Client: The target is a head completion/stabilization protein from Vibrionaceae, possibly just one domain of it. The site combines an acid-rich helical stretch with a strand near the C-terminus.

Target: MAEYVGNKNDIYDSELPASGKYPALKVSEFQSLFHFQSNETEAGILHHAKVSRVKVHSELKDTLEPFANLAELSQARFDDEESGETLYKQAVFALTAAQLISTQMSGDATKDAAERQEALTDKKEECEVQYRQAVDMLIHGEETYCFERV

Starting minibinder: SSMREIVRRFRASIGVPDSEEPTTMRIRRFLPGKILTLYVTLYKSGDVEAKPLNPTREEALEMIRVFVYRQGELLSPEEKRQLADRIKAQL

A model of the two together, with the target as the first chain:
Amino acid sequence: MAEYVGNKNDIYDSELPASGKYPALKVSEFQSLFHFQSNETEAGILHHAKVSRVKVHSELKDTLEPFANLAELSQARFDDEESGETLYKQAVFALTAAQLISTQMSGDATKDAAERQEALTDKKEECEVQYRQAVDMLIHGEETYCFERV
Amino acid sequence: SSMREIVRRFRASIGVPDSEEPTTMRIRRFLPGKILTLYVTLYKSGDVEAKPLNPTREEALEMIRVFVYRQGELLSPEEKRQLADRIKAQL
Repeated sequence: MAEYVGNKNDIYDSELPASGKYPALKVSEFQSLFHFQSNETEAGILHHAKVSRVKVHSELKDTLEPFANLAELSQARFDDEESGETLYKQAVFALTAAQLISTQMSGDATKDAAERQEALTDKKEECEVQYRQAVDMLIHGEETYCFERV
Repeated sequence: SSMREIVRRFRASIGVPDSEEPTTMRIRRFLPGKILTLYVTLYKSGDVEAKPLNPTREEALEMIRVFVYRQGELLSPEEKRQLADRIKAQL
């Protein structure tokens, strides 16, 4: 039997506990959705997830106020109880990923790694678009951008 | 890739042939109580123009990012960044 050897990122069991109307956020779920070439530390992921959660909660405060929880908002916006939580996690996790990448870019700015900088920039931009789209869908119940040829 | 090639591929992404006529896109973002509007014009030469009507600079930068990344399906990640940066430079 051939044996393989490969790089594996540590998978962390830690989480941010549920807060108010919002579910808990598992670091393992973030790691499964947002892969990096290098390992991020548990403390680093938790720090940026905490900061990103505060920002997302601030953006959703008025929107969520008339609802008991995300499931209620989800039913009103999307006709199912699950999409709201999916979008919420997407928003927090995508913003967390973007912030982690920004930290890597700041460190890498002292290193001679132009190709790595380009890949990080591309990934950060994708994460920021994902974050904005998820928050906008939660707030408005629909896509908020319209592109028209005139 | 040159800006001429990048613009050609972007226009192809939105179903526009490589013609001499410029392409103008109206980008709108619908927010509570306001509609942010920005026009982007793409020329066969690779030149671009941006005309914001009411967004702040920060708002326009985000609108351009979303526009290029969502409409530029035929562009590589690097080409998307180059086009977005070129359009942002017109603000």

Consultant: Every structure and outcome here is computed, with no binding measured. Mutations are in the binder, and the partners they touch belong to the target. Each mutant is built on and compared with the incumbent, the best design so far.

Client: R26, in the binder's first strand, makes backbone hydrogen bonds and a salt bridge with E148. Is R26W likely to make the binder stickier?

Consultant: No, likely unchanged. Tryptophan keeps the backbone pairing and rests against E148 and V150, perhaps offsetting the lost bridge.

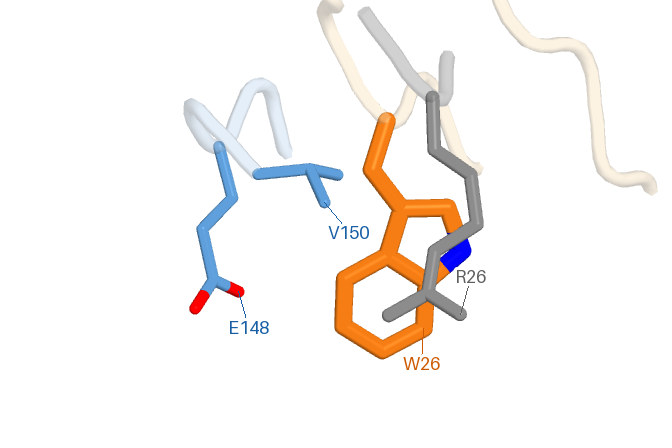
R26W beside target E148 and V150, with the old side chain gray, the new one orange and target residues blue. Throughout, dashed lines are the polar contacts of just the one model drawn; the text counts only contacts that most of the models share.

Client: E62, in helix 2, bridges to R132. Your verdict on E62Y: tighter, looser or the same?

Consultant: The same, by prediction. Tyrosine still touches R132 and hydrogen-bonds to the E128 backbone, so the charge seems replaceable.

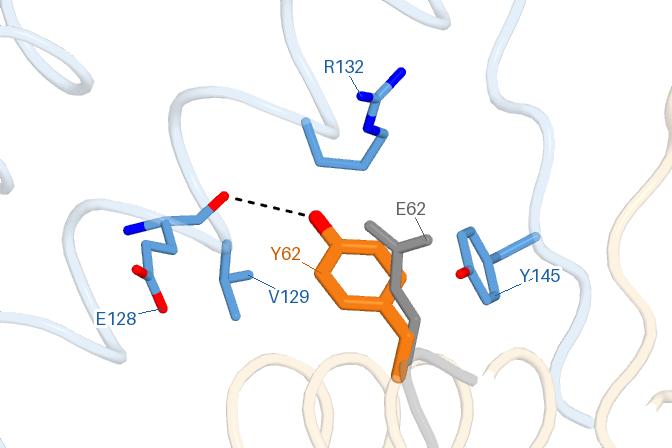
E62Y with target E128, V129, R132 and Y145.

Client: Strand residue M25 contacts F147, E148 and R149, loop residue P32 touches H140, and P77 in helix 3 touches D122. Does M25K with P32T and P77R bind more or less avidly?

Consultant: Far less avidly, the model predicts, and it finds no reliable placement. Lysine may suit the greasy F147 and positive R149 poorly, but the three effects cannot be separated.

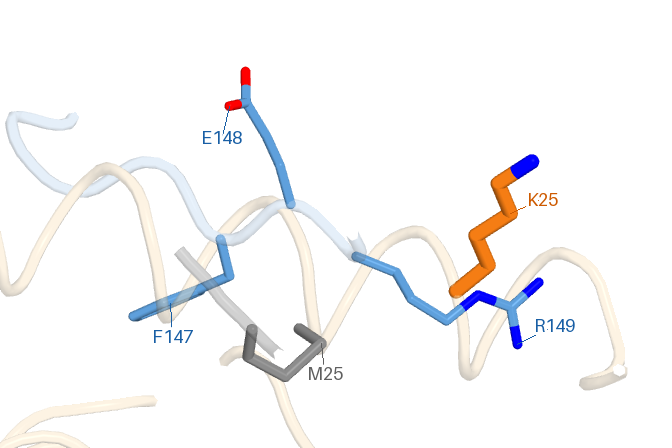
M25K overlaid on the earlier pose, with target F147, E148 and R149.

Client: R26 pairs with E148, while in helix 2, V66 touches Y145 and Q71 touches F147. After R26Y, V66F and Q71I, does binding go down?

Consultant: Yes, predicted binding falls, and the pose becomes uncertain. Since position 26 accepts tryptophan, the helix mutations are more suspect, though neither is isolated.

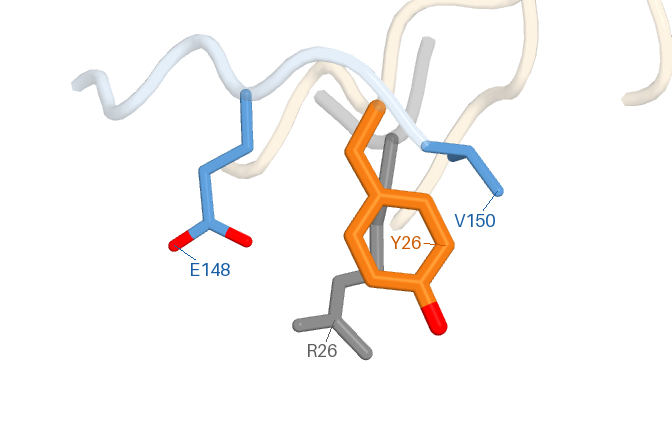
R26Y with target E148 and V150.

Client: Strand residue R28 pairs with C146 and bridges to E148. R29 bridges to D136, touches Y145 and sits near positive R132. Y39, in strand 2, touches V150. Could R28Y, R29F and Y39F boost binding?

Consultant: No, it likely stays level. Y28 keeps the pairing and hydrogen-bonds to E148, F29 meets T144 and Y145, and F39 retains V150. Aromatic contacts may compensate for the lost bridges.

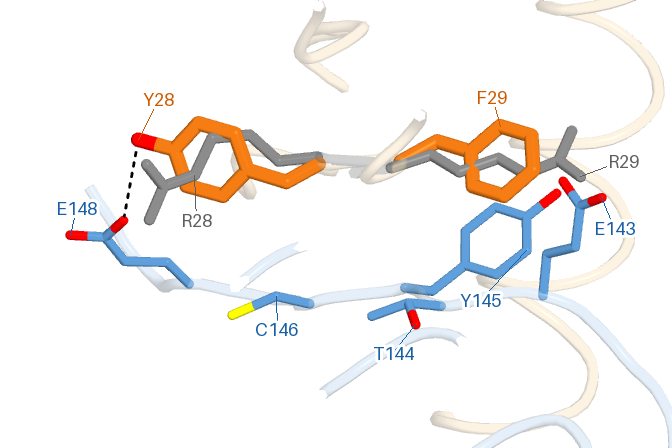
R28Y and R29F with target E143 through C146 and E148, the old binder overlaid on the new pose.

Client: R28 holds C146 and E148, Y69 in helix 2 touches E125 and V129, and P77 touches D122. Are R28W, Y69N and P77L likely to make it stickier?

Consultant: Yes, likely stickier, and this becomes the incumbent. The pose shifts: W28 keeps the backbone pairing and lies against C146, while N69 and L77 make no lasting contact. Tryptophan's broad face may help, but the credit belongs to the set.

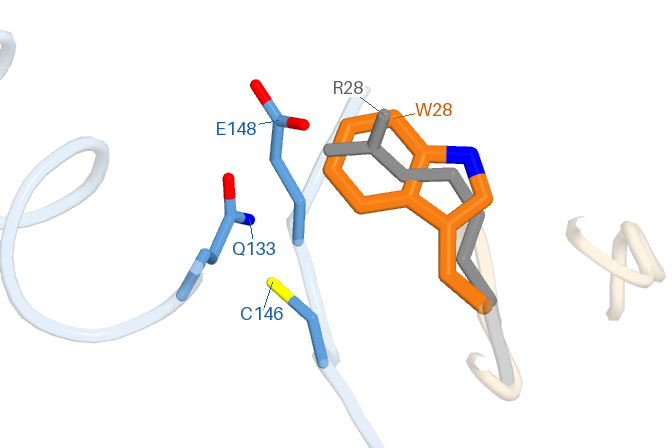
R28W with target Q133, C146 and E148, the old binder overlaid on the new pose.

Client: Loop residue G15 only grazes R149. What is the verdict on G15Y?

Consultant: The same predicted binding. Tyrosine also just grazes R149, apparently adding little.

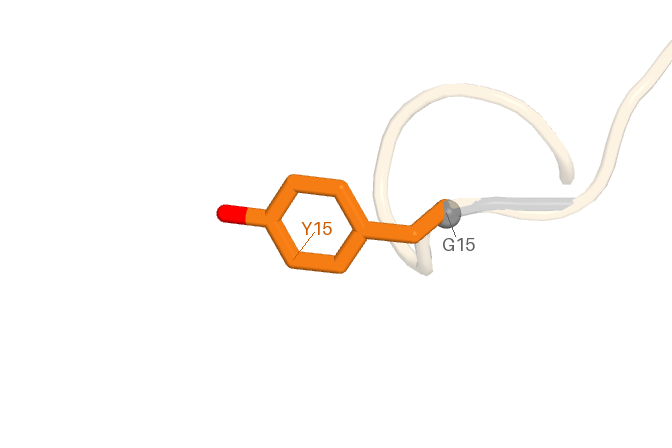
G15Y, the old binder overlaid on the new pose, with no target residue close enough to draw.

Client: Besides G15 near R149, strand residue F30 pairs with T144 and touches Q133 and C146, and F67 in helix 2 touches F147. Does G15E with F30E and F67P bind more or less avidly?

Consultant: Far less avidly in the prediction, with no dependable pose. Proline could disrupt the helix, and glutamate removes an aromatic contact; either might be responsible.

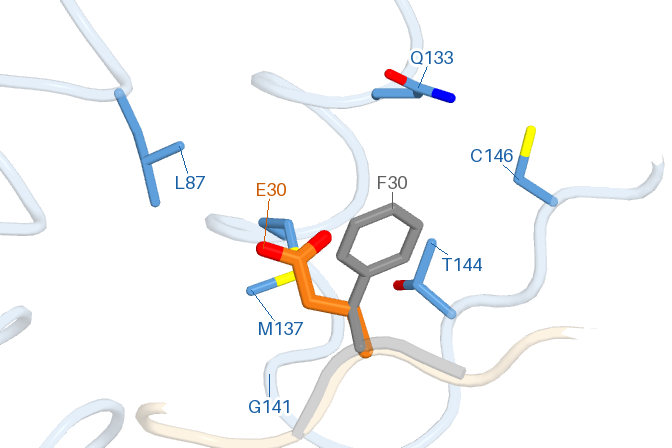
F30E overlaid on the earlier pose, with target L87, Q133, M137, G141, T144 and C146.

Client: With F67I alone, replacing the ring that touches F147, does binding go down?

Consultant: Yes, predicted binding drops sharply, and the placement is unreliable. In this design, the smaller, branched side chain apparently cannot replace the ring.

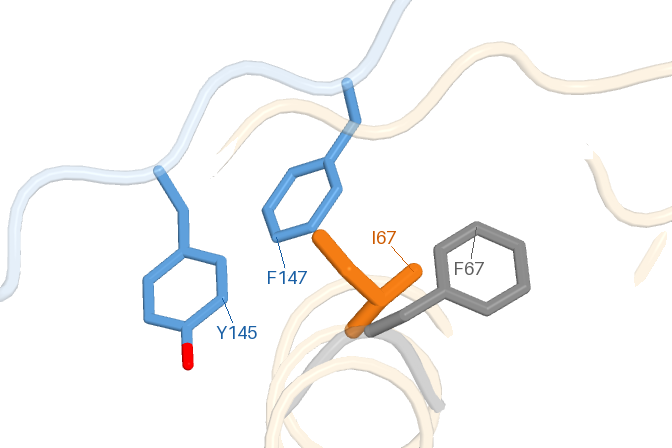
F67I overlaid on the earlier pose, with target Y145 and F147.

Client: F30 sits against Q133, T144 and C146. Could F30W boost binding?

Consultant: No, it likely stays level. Tryptophan keeps the T144 backbone bond and Q133 contact, suggesting either ring fits.

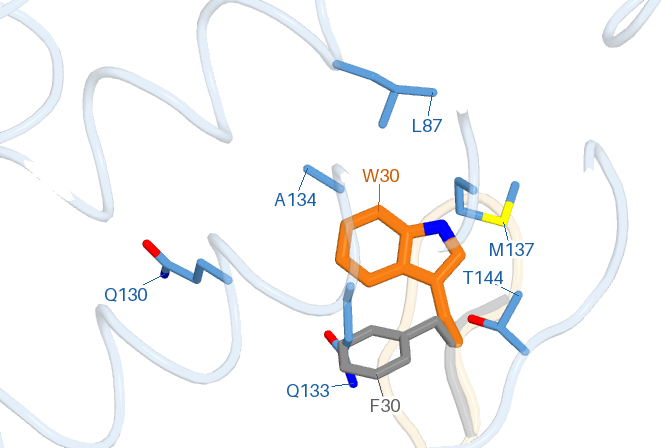
F30W with target L87, Q130, Q133, A134, M137 and T144, the old binder overlaid on the new pose.

Client: Q71 leans on F147. Is Q71M likely to be stickier?

Consultant: No, likely unchanged. Methionine touches the same ring, so the amide seems unnecessary.

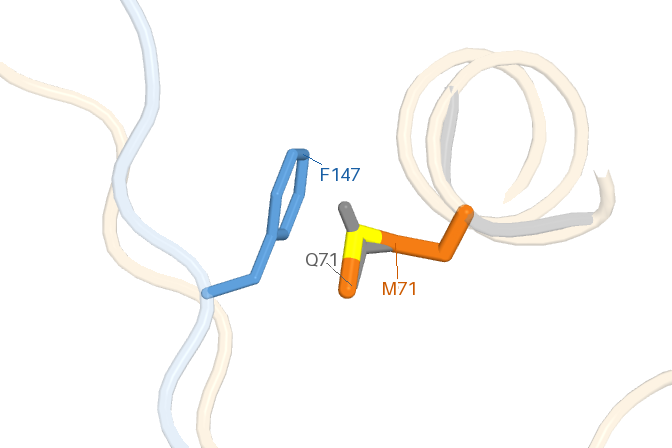
Q71M with target F147, the old binder overlaid on the new pose.

Client: F67 touches F147, while N69 and helix 3's E78 have no stable partner. Your verdict on F67I, N69Y and E78R together?

Consultant: Tighter by prediction, giving a new incumbent with a shifted pose. I67 touches Y145 and F147, Y69 meets E125, E126 and V129, and R78 bridges to E115 and D122. The binder's I14 and W28 also reach F147. Positive charge plausibly suits the acidic helix, and the new pose may accommodate the isoleucine that fares badly alone.

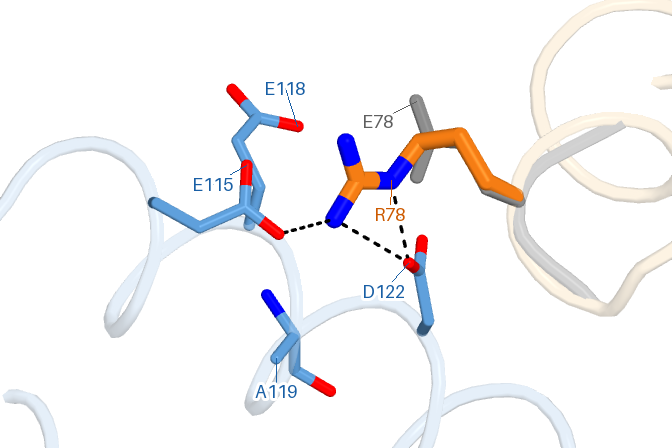
E78R with target E115, E118, A119 and D122, the old binder overlaid on the new pose.

Client: I67 now contacts Y145 and F147. Does the reversion I67F bind more or less avidly?

Consultant: Far less avidly, as modelled. Phenylalanine touches only F147, and the binder's I14 and W28 lose that ring. The preferred shape at 67 seems to depend on the surrounding design.

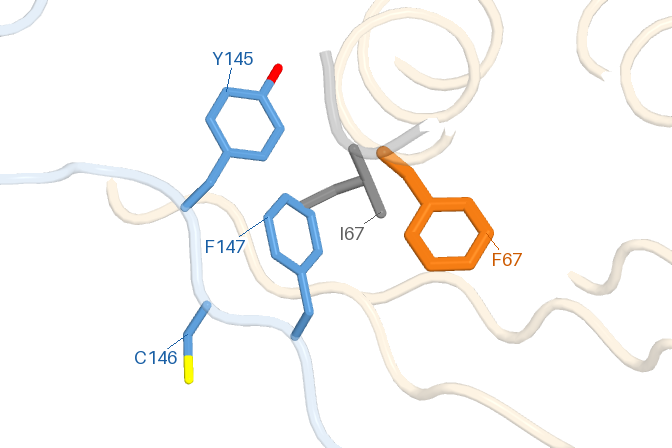
I67F with target Y145, C146 and F147.

Client: V66 touches Q133 and Y145. After V66Q, does binding go down?

Consultant: No, predicted binding rises, and this becomes the incumbent. Glutamine reaches R132 and keeps Y145, while the binder's R70 settles against Q133 and Y145. A longer, polar side chain may suit these partly polar surroundings.

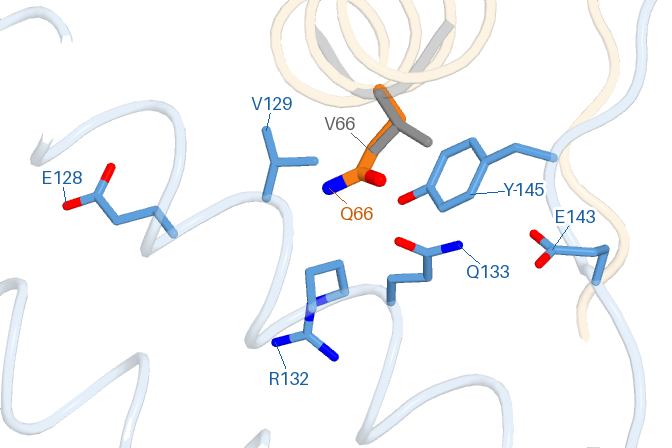
V66Q with target E128, V129, R132, Q133, E143 and Y145.

Client: Q66 touches R132 and Y145, I67 now just brushes Y145 through F147, and Y69 touches V129. Could Q66V, I67F and Y69E boost binding?

Consultant: No, they likely reduce it greatly. V66 loses R132, E69 has no steady partner, and with F67 the binder's I14 and W28 again leave F147. The two reversions could explain this, leaving glutamate's share unknown.

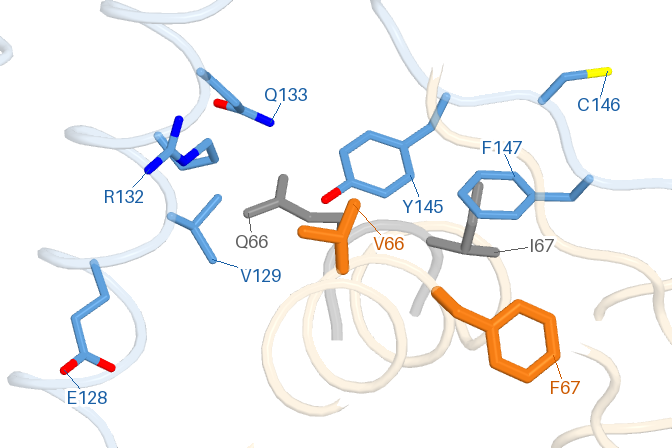
Q66V and I67F with target E128, V129, R132, Q133, Y145, C146 and F147.

Client: L77 now rests on E126. Is L77E likely to be stickier?

Consultant: No, likely less sticky. Glutamate bridges to K123 but sits beside negative E126, and repulsion probably outweighs the gain.

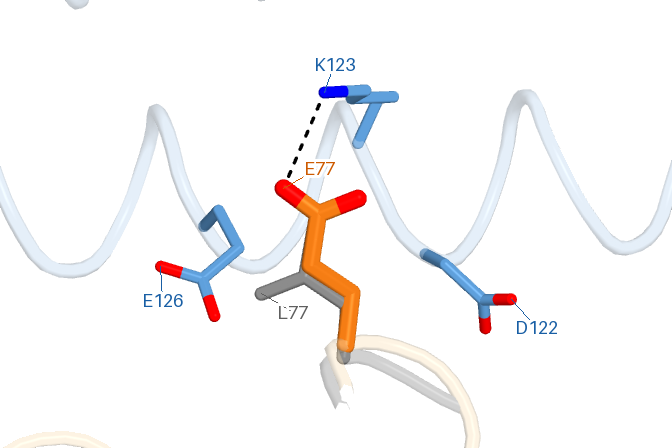
L77E with target D122, K123 and E126.

Client: Which design is best overall?

Consultant: The incumbent carrying R28W, V66Q, F67I, P77L and E78R, with Y69 restored. It has a confidently modelled interface and is predicted to bind far better than the start.

Final design: SSMREIVRRFRASIGVPDSEEPTTMRIWRFLPGKILTLYVTLYKSGDVEAKPLNPTREEALEMIRQIVYRQGELLSLREKRQLADRIKAQL

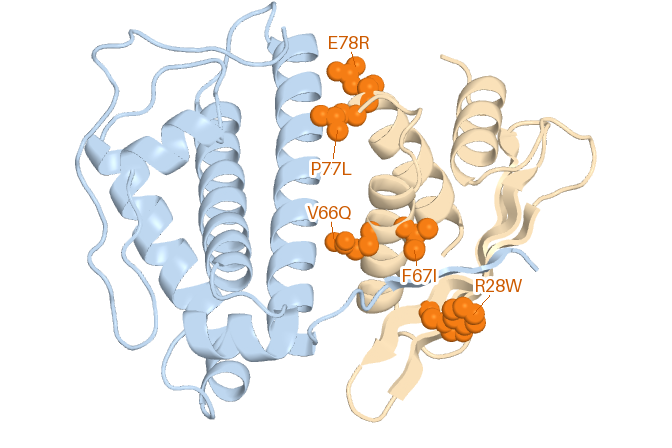
The final complex, target pale blue and binder pale orange, with side chains that differ from the start as orange spheres.

Client: What does this target want from a binder?

Consultant: The predictions favor a strand whose positions 24, 26, 28 and 30 pair backbone to backbone with target V150, E148, C146 and T144. Aromatics fit at 28 and 30, and arginine or tryptophan at 26. Target F147 is covered by binder I14, M25, W28 and Q71, with isoleucine preferred at 67 in the final setting. Glutamine suits 66, beside target R132 and Y145, and binder Y69 covers V129. Binder arginines 65, 78 and 81 meet the acidic helix.

The predictions disfavor glutamate at 77, near target E126, and changing 67 without regard to its surroundings. Lysine at 25, glutamate at 30 and proline at 67 are suspect, though each appears only in combination.